The target is TTE1452, a UPF0102 family protein from Caldanaerobacter subterraneus subsp. tengcongensis. Its binding site combines one face of a helix, a neighboring loop and strand, and the C-terminal tail.

Target sequence: MKKVNKKTVGSVGEKIAAQYLSKKGYKILEKNFKCKIGEIDLIALYKNQIVFVEVKTRTSVNFGLPSEAVDFHKQQKIVKIAQVYIASSNFKQYQPRFDIIEVYLNPEKLTLEKVNHILNAF

Starting design, an 85-residue minibinder: MWRELARRTIEELAREYLAAPPDSPEERRLANRMRNQMYIYGGPSPALARFARRYAGFSEEQIDELIQSGAKRENVEAFLRALDE

Predicted structure:
């Protein structure tokens, strides 16, 4: 049985989250957007909103437990990147929205078990 | 237009925050969302202070509290009152 690492699990979760949003009518602008400040998993448009998404991929063998403080620091970084992104582009007319998408995978097969989309999470 | 969107967005969140049960998870989420929106429209901390002072008349103490500990209900009420004036 082949062990699954966190990088592969996260990559699968992000792909699933992007497909989920596309099926829901979102237009994906960026996947794994990187800059000097850090990175954002997904950036999308939906109606009059520009949506910045943190993807959390979970399995039953996931040993990483994010604390509220760790989540807060990561989310602050996302907000900083979003401010720069909006300021440097044609998206000032869109209302910023910060979402979390939780993707639950079967740990052995990496098959999708559940998607939980939390709008306006932060 | 950008400033008006900012004002309406933050005003709406302030009203939702005050409507939430005190000391609830919902109140904390709304306070965090309000801070994040203020950052988007105001930028880094000095710009945020300039935005809050310009559009809401916050004192330096109220701005410091908003930045470091999140919103307090009395400061949010003062913010909304200043916007109506």
């Amino acid at each position: 049985m082949k062990k699954v690492n966190k990088k592969t699990v996260g990559s699968v979760g992000e792909k699933i989250a992007a497909q989920y949003l596309s099926k829901k009518g979102y237009k994906i602008l960026e996947k794994n957007f990187k800059c000097k400040i850090g990175e954002i998993d997904l950036i999308a448009l939906y109606k009059n909103q520009i949506v910045f998404v943190e993807v959390k991929t979970r399995t039953s063998v996931n040993f990483g437990l994010p604390s509220e403080a760790v989540d807060f620091h990561k989310q602050q970084k996302i907000v900083k990147i979003a401010q720069v992104y909006i300021a440097s582009s044609n998206f000032k007319q869109y209302q910023p929205r910060f979402d979390i998408i939780e993707v639950y995978l079967n740990p052995e097969k990496l098959t999708l078990e559940k998607v939980n989309h939390i709008l306006n999470a932060f | 237009m950008w400033r008006e969107l900012a004002r309406r967005t933050i005003e709406e969140l302030a009203r939702e925050y005050l409507a939430a049960p005190p000391d609830s998870p919902e109140e904390r989420r709304l306070a965090n969302r309000m801070r994040n929106q203020m950052y988007i429209y105001g930028g880094p901390s000095p710009a945020l202070a300039r935005f809050a002072r310009r559009y809401a008349g916050f004192s330096e103490e109220q701005i410091d509290e908003l930045i470091q500990s999140g919103a307090k209900r009395e400061n949010v009420e003062a913010f909304l009152r200043a916007l109506d004036e």

The site's helical part runs from target Phe72 to Ile86. Lys92 to Tyr94 lie in the loop, Gln95, Pro96 and Phe98 in the strand, and Asn120 to Phe122 in the tail. The starting binder lays its second helix across this surface, while its first helix reaches the loop and strand.

All structures and mutation effects here come from computational prediction, with nothing measured experimentally. Every mutation is in the binder, and each variant is compared with the baseline, the best design so far.

## Variant 1: position 33

Mutating arginine 33 to histidine sends computed binding down. From the second helix, Arg33 rests against target Asn120 and Phe122, whereas the histidine variant has no reliably predicted placement. The shorter side chain may be unable to reach the target's tail. The starting design remains the baseline.

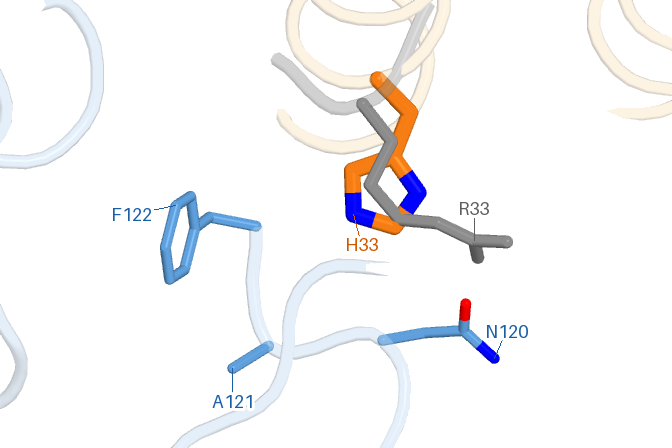
Arginine 33 to histidine, with the old side chain in gray, the new one in orange, and target Asn120, Ala121 and Phe122 in blue. These views use one predicted model apiece and draw its polar contacts as dashes; the text counts only contacts that most of the models share.

## Variant 2: positions 5 and 78

Changing leucine 5 to arginine and alanine 78 to arginine leaves computed binding about level. Leu5, in the first helix, only grazes target Lys92 to Gln95. Arg5 hydrogen-bonds to the backbone of target Lys92 and Gln93 and lies against Gln93 and Gln95. Position 78, in the fifth helix, makes no lasting contact either way. Extra hydrogen bonds thus need not improve a design, and neither mutation is kept.

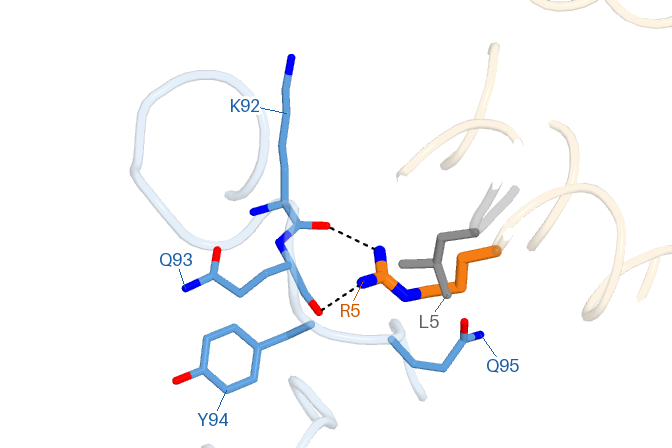
Leucine 5 to arginine, beside target Lys92, Gln93, Tyr94 and Gln95.

## Variant 3: positions 5 and 44

With leucine 5 to alanine and proline 44 to phenylalanine, the design roughly matches the baseline in silico. Ala5 just brushes target Gln95. In the second helix, Phe44 reaches target Lys92, where proline had no stable contact. The mutations could each be neutral or could offset one another. Neither is carried forward.

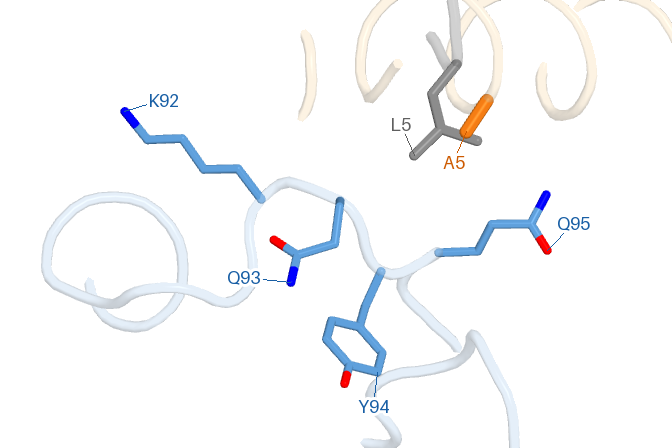
Leucine 5 to alanine, with target residues Lys92 to Gln95.

## Variant 4: position 1

Mutating methionine 1 to aspartate gives what is expected to be a stronger binder. Met1, at the binder's N-terminus, leans on target Gln93, while Asp1 has no steady partner. Elsewhere, the backbone of binder Tyr39 gains a hydrogen bond to target Gln83, but that bond also appears in variants 2 and 3, so the contacts do not readily explain the gain. Asp1 enters the baseline.

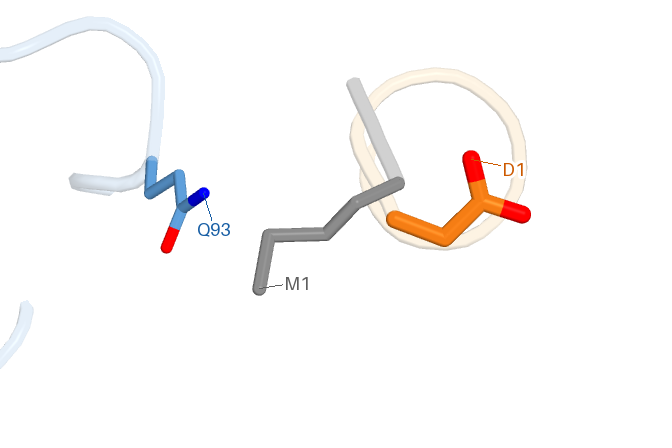
Methionine 1 to aspartate, near target Gln93.

## Variant 5: position 52

Changing alanine 52 to arginine makes little difference to computed binding. Neither residue engages the target from this binder loop. Contacts shift elsewhere, with binder Arg35 moving from target Phe72 to Gln76, but bring no net benefit. Ala52 stays.

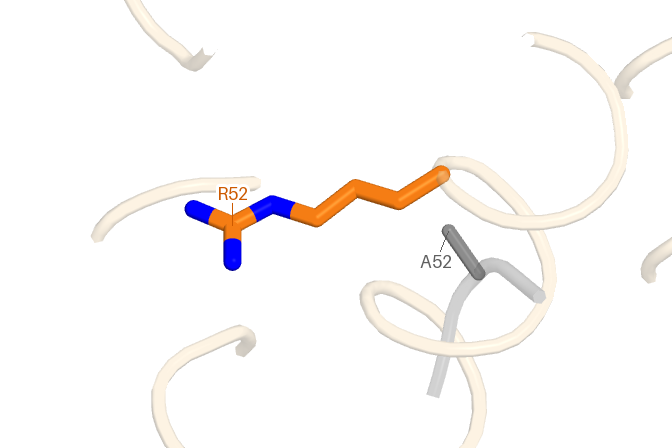
Alanine 52 to arginine, with the old binder overlaid on the new pose and no target residue near enough to draw.

## Variant 6: position 5

On its own, leucine 5 to alanine underperforms in silico. In the current baseline, Leu5 sits against target Gln93 and Gln95. Alanine scarcely reaches Gln95, and the bond from the binder's Tyr39 backbone to target Gln83 disappears. A methyl group is probably too short to span this gap, and Leu5 is retained.

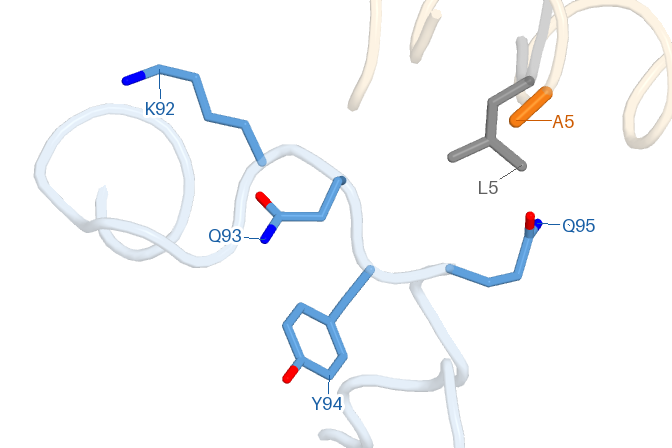
Leucine 5 to alanine, facing target Lys92, Gln93, Tyr94 and Gln95.

## Variant 7: position 40

When isoleucine 40 is mutated to leucine, computed binding goes down. Ile40 projects from the second helix into a largely hydrophobic patch formed by target Val79, Ala82, Gln83, Ile86, Pro96 and Phe98. Leucine preserves most of this packing, and its backbone hydrogen-bonds to target Gln83, so the contacts give no obvious cause. Isoleucine branches at the beta carbon, nearer the backbone, and that shape may fit better. The baseline is unchanged.

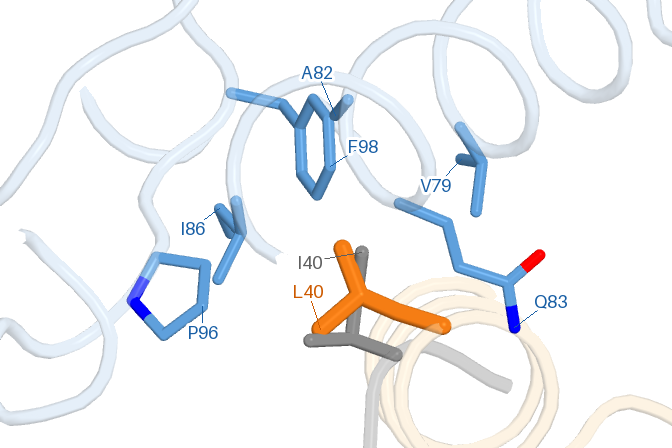
Isoleucine 40 to leucine, among target Val79, Ala82, Gln83, Ile86, Pro96 and Phe98.

## Variant 8: position 36

Asparagine 36 to leucine is expected to make a much weaker binder. Asn36 lies one helical turn from binder Ile40 and touches target Val79. With leucine, the complex can no longer be modelled with confidence. Despite its hydrophobic neighbor, this position may need asparagine's compact, polar side chain, which the baseline keeps.

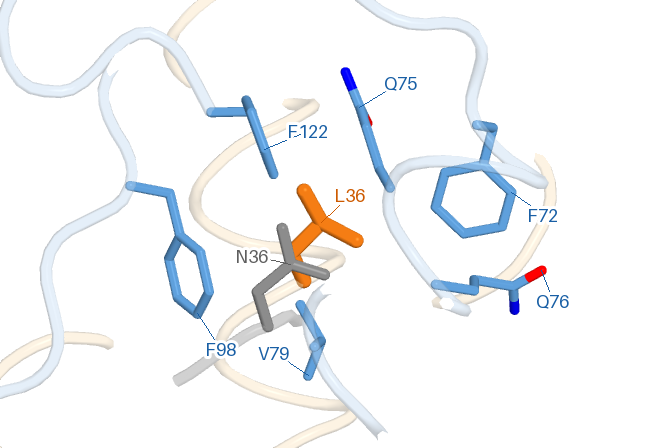
Asparagine 36 to leucine, with target Phe72, Gln75, Gln76, Val79, Phe98 and Phe122.

## Variant 9: position 40

After mutating isoleucine 40 to valine, computed binding holds about steady. The smaller residue still meets target Pro96 and Phe98 but gives up isoleucine's packing against the target helix. Valine is also beta-branched, so its tolerance suggests that shape matters more here than breadth of contact. With no gain, Ile40 remains.

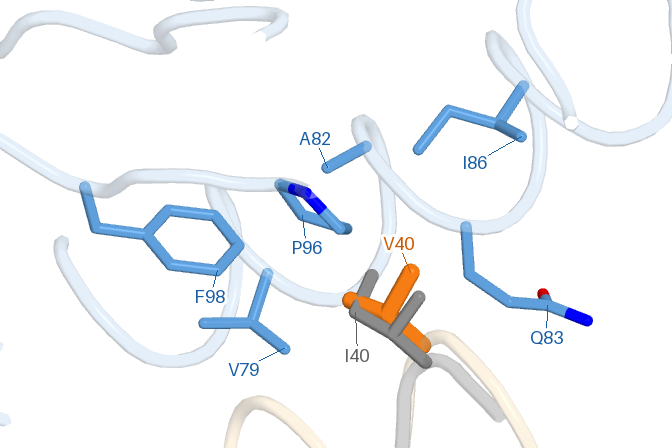
Isoleucine 40 to valine, beside target Val79, Ala82, Gln83, Ile86, Pro96 and Phe98.

## Variant 10: position 40

Isoleucine 40 to serine underperforms by a wide margin in silico. Isoleucine's packing between the target's helix and strand gives way to an uncertain binding arrangement. Serine is small and polar, and would presumably leave the hydrophobic patch unfilled. It is not kept.

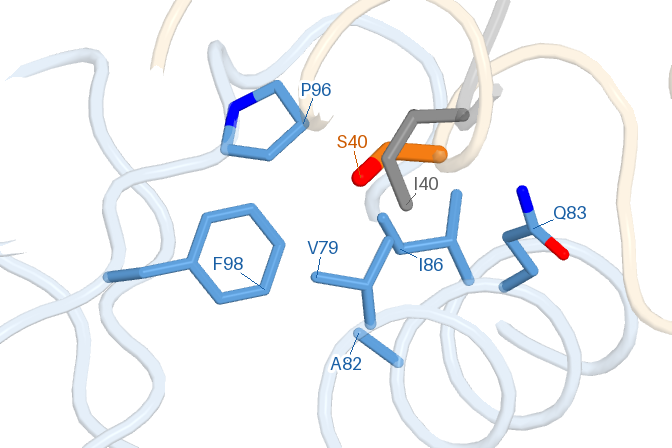
Isoleucine 40 to serine, with target residues including Val79, Ile86, Pro96 and Phe98.

## Variant 11: position 40

Changing isoleucine 40 to glutamine drives computed binding sharply down. No dependable pose emerges to compare with isoleucine's contacts around target Val79 and Phe98. Glutamine has more reach than serine, but burying its amide among nonpolar groups is likely costly. Ile40 stays.

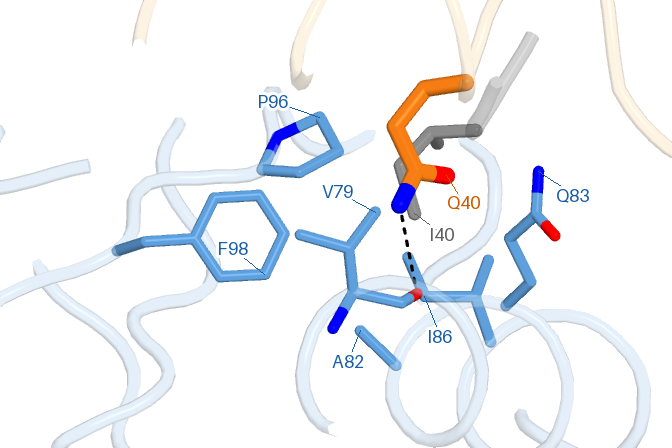
Isoleucine 40 to glutamine, with target Val79, Ala82, Gln83, Ile86, Pro96 and Phe98.

## Variant 12: position 36

With asparagine 36 mutated to tyrosine, the design is expected to be a weaker binder. Tyrosine keeps the contact with target Val79, adds packing against Gln75 and Phe122, and hydrogen-bonds to Gln75. However, binder Ile40 loses touch with target Ala82 and Gln83, and binder Tyr39 loses its backbone bond to Gln83. The bulky ring may make its own contacts at its neighbors' expense. Asn36 is retained.

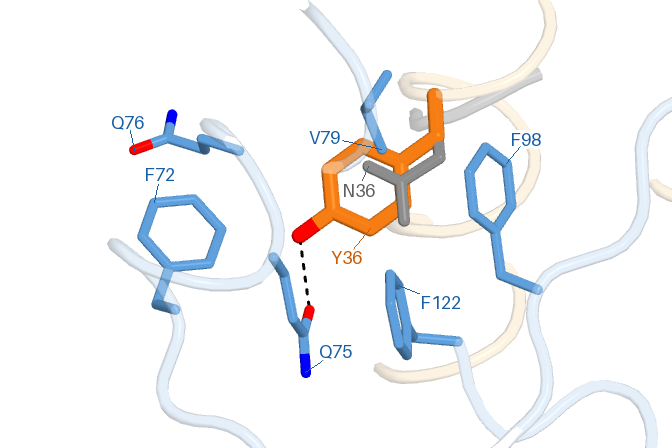
Asparagine 36 to tyrosine, with target residues including Gln75, Val79 and Phe122.

## Variant 13: position 40

Mutating isoleucine 40 to histidine produces a large drop in computed binding. Where isoleucine nestles against target Val79, Pro96 and Phe98, histidine leaves the binder without a trustworthy placement. A flat, polar ring appears poorly suited to this patch, and the baseline stands.

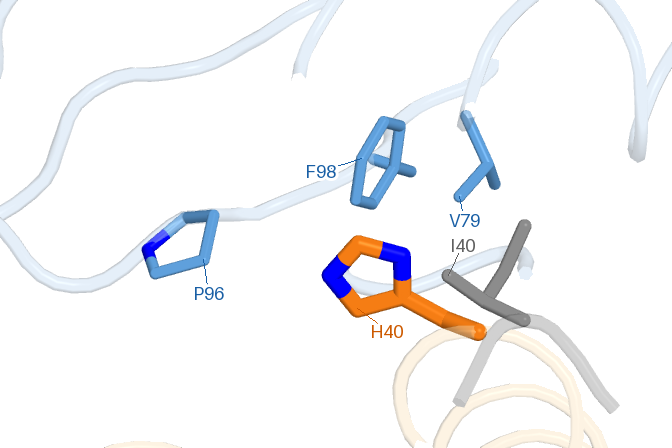
Isoleucine 40 to histidine near target Val79, Pro96 and Phe98, with the old binder overlaid on the new pose.

## Variant 14: position 29

Arginine 29 to leucine outperforms the baseline in silico. Arg29, in the second helix, hydrogen-bonds to the backbone of target Asn120, whereas leucine only skims Asn120, Ala121 and Phe122. Meanwhile, new hydrogen bonds join binder Asn32 to target Gln75 and binder Arg33 to target Asn120. Removing a long, charged side chain may let these neighbors settle, although the same bonds form in variant 7 without an overall gain. Leu29 joins Asp1 in the baseline.

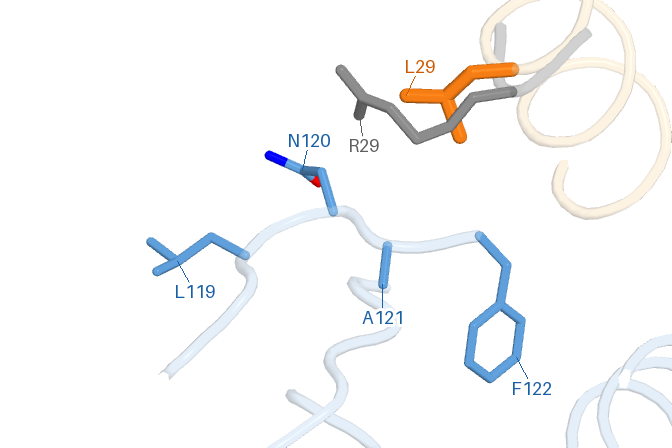
Arginine 29 to leucine, alongside target Leu119, Asn120, Ala121 and Phe122.

## Variant 15: positions 27 and 44

Combining glutamate 27 to arginine with proline 44 to phenylalanine sends computed binding up substantially. Both positions are in the second helix, but 27 has no persistent target contact before or after. Pro44 only grazes target Gln83, while Phe44 lies against Ile86 and Lys92, whose hydrocarbon portions suit an aromatic ring. Binder Ile63 and Ile67, in the fourth helix, also come to rest on target Phe72.

Phe44 is a plausible contributor, and Ala5 may have masked its benefit in variant 3, but this pairing cannot separate it from Arg27. Both mutations are carried forward.

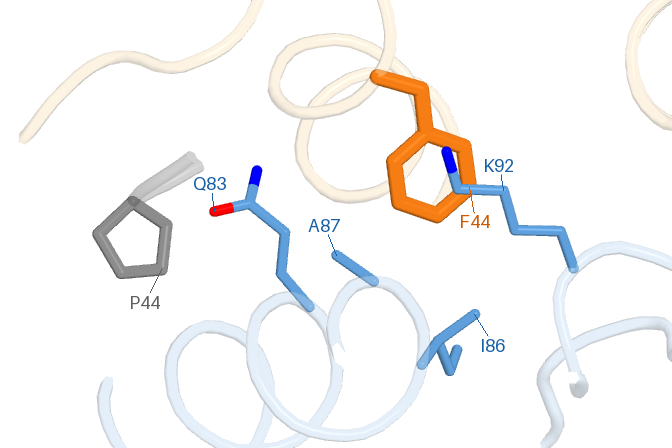
Proline 44 to phenylalanine near target Gln83, Ile86, Ala87 and Lys92, with the old binder overlaid on the new pose.

## Variant 16: position 44

Mutating phenylalanine 44 to glycine is expected to give a far weaker binder. The ring's contacts with target Ile86 and Lys92 vanish, leaving a faint touch on Gln83, and binder Ile63 parts from target Phe72. Because binder Arg27 is still present, this supports a role for Phe44 itself, though glycine's flexibility could add to the loss. Phe44 is kept.

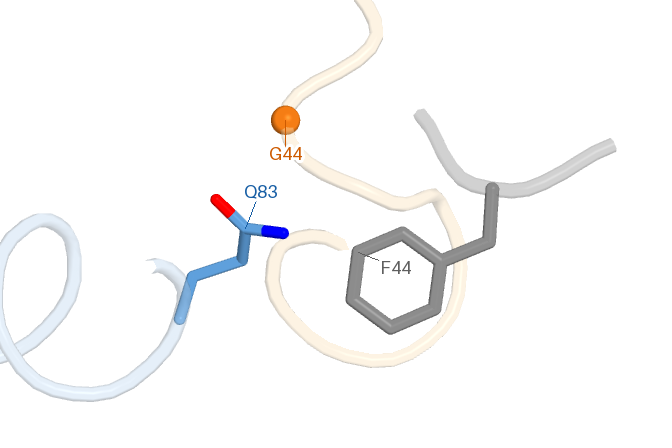
Phenylalanine 44 to glycine near target Gln83, with the old binder overlaid on the new pose.

## Variant 17: position 5

Leucine 5 to glutamate performs about as well as the baseline in silico. Leu5 now contacts target Gln93, Tyr94 and Gln95, and glutamate keeps only Gln95. Taken with the arginine and alanine variants, this suggests that reach matters more than charge at this position. The baseline retains Leu5.

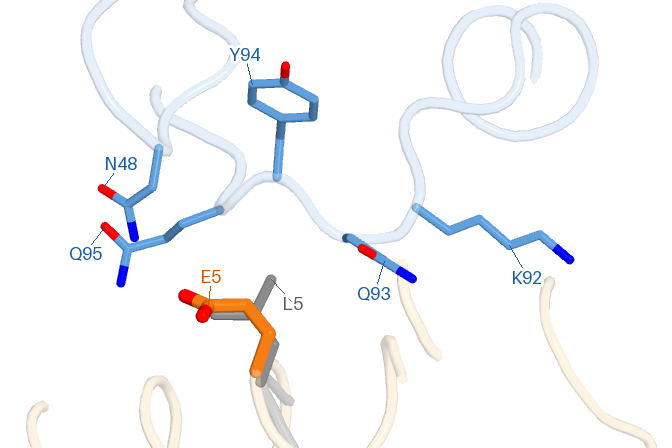
Leucine 5 to glutamate, with target Asn48 and Lys92 to Gln95.

## The resulting design

The best design is variant 15, which carries methionine 1 to aspartate, glutamate 27 to arginine, arginine 29 to leucine and proline 44 to phenylalanine. It is expected to be a much stronger binder than the starting design, and its interface is predicted with confidence.

Final sequence: DWRELARRTIEELAREYLAAPPDSPERRLLANRMRNQMYIYGGFSPALARFARRYAGFSEEQIDELIQSGAKRENVEAFLRALDE

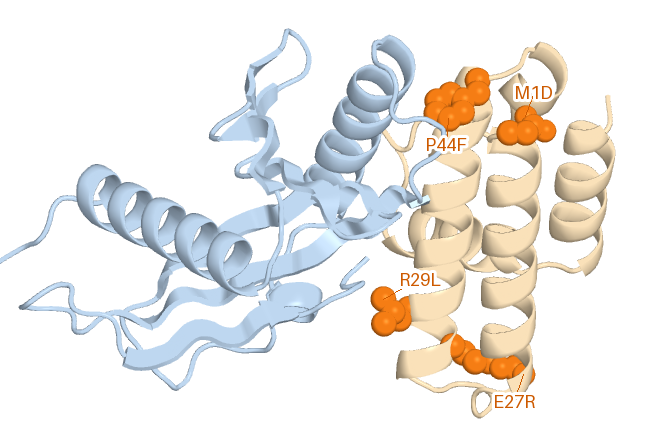
The whole final complex, with the target in pale blue, the binder in pale orange, and side chains that differ from the start as orange spheres.

## What this target wants from a binder

The predictions favor an interface carried by the binder's second helix. At position 40, facing target Val79, Ala82 and Phe98, they prefer a beta-branched hydrophobic residue, either isoleucine or valine. On either side, they favor a compact asparagine at 36, against target Val79, and a large nonpolar ring at 44, against target Ile86 and Lys92. Arginine at 33 reaches target Asn120 and Phe122. Binder Tyr39, Ile63 and Ile67 cover more of the target helix, although no variant tests them.

Around this center, position 5 appears to need a side chain long enough to lie against target Gln95. Leucine is preferred to arginine at 29, and aspartate to methionine at 1, for less certain reasons.

The changes to avoid, according to the predictions, are polar residues or leucine at 40, leucine or tyrosine at 36, histidine at 33, glycine at 44 and alanine at 5. Added hydrogen bonds alone are a poor guide to computed binding on this target, which appears to favor side chains that fit without disturbing their neighbors.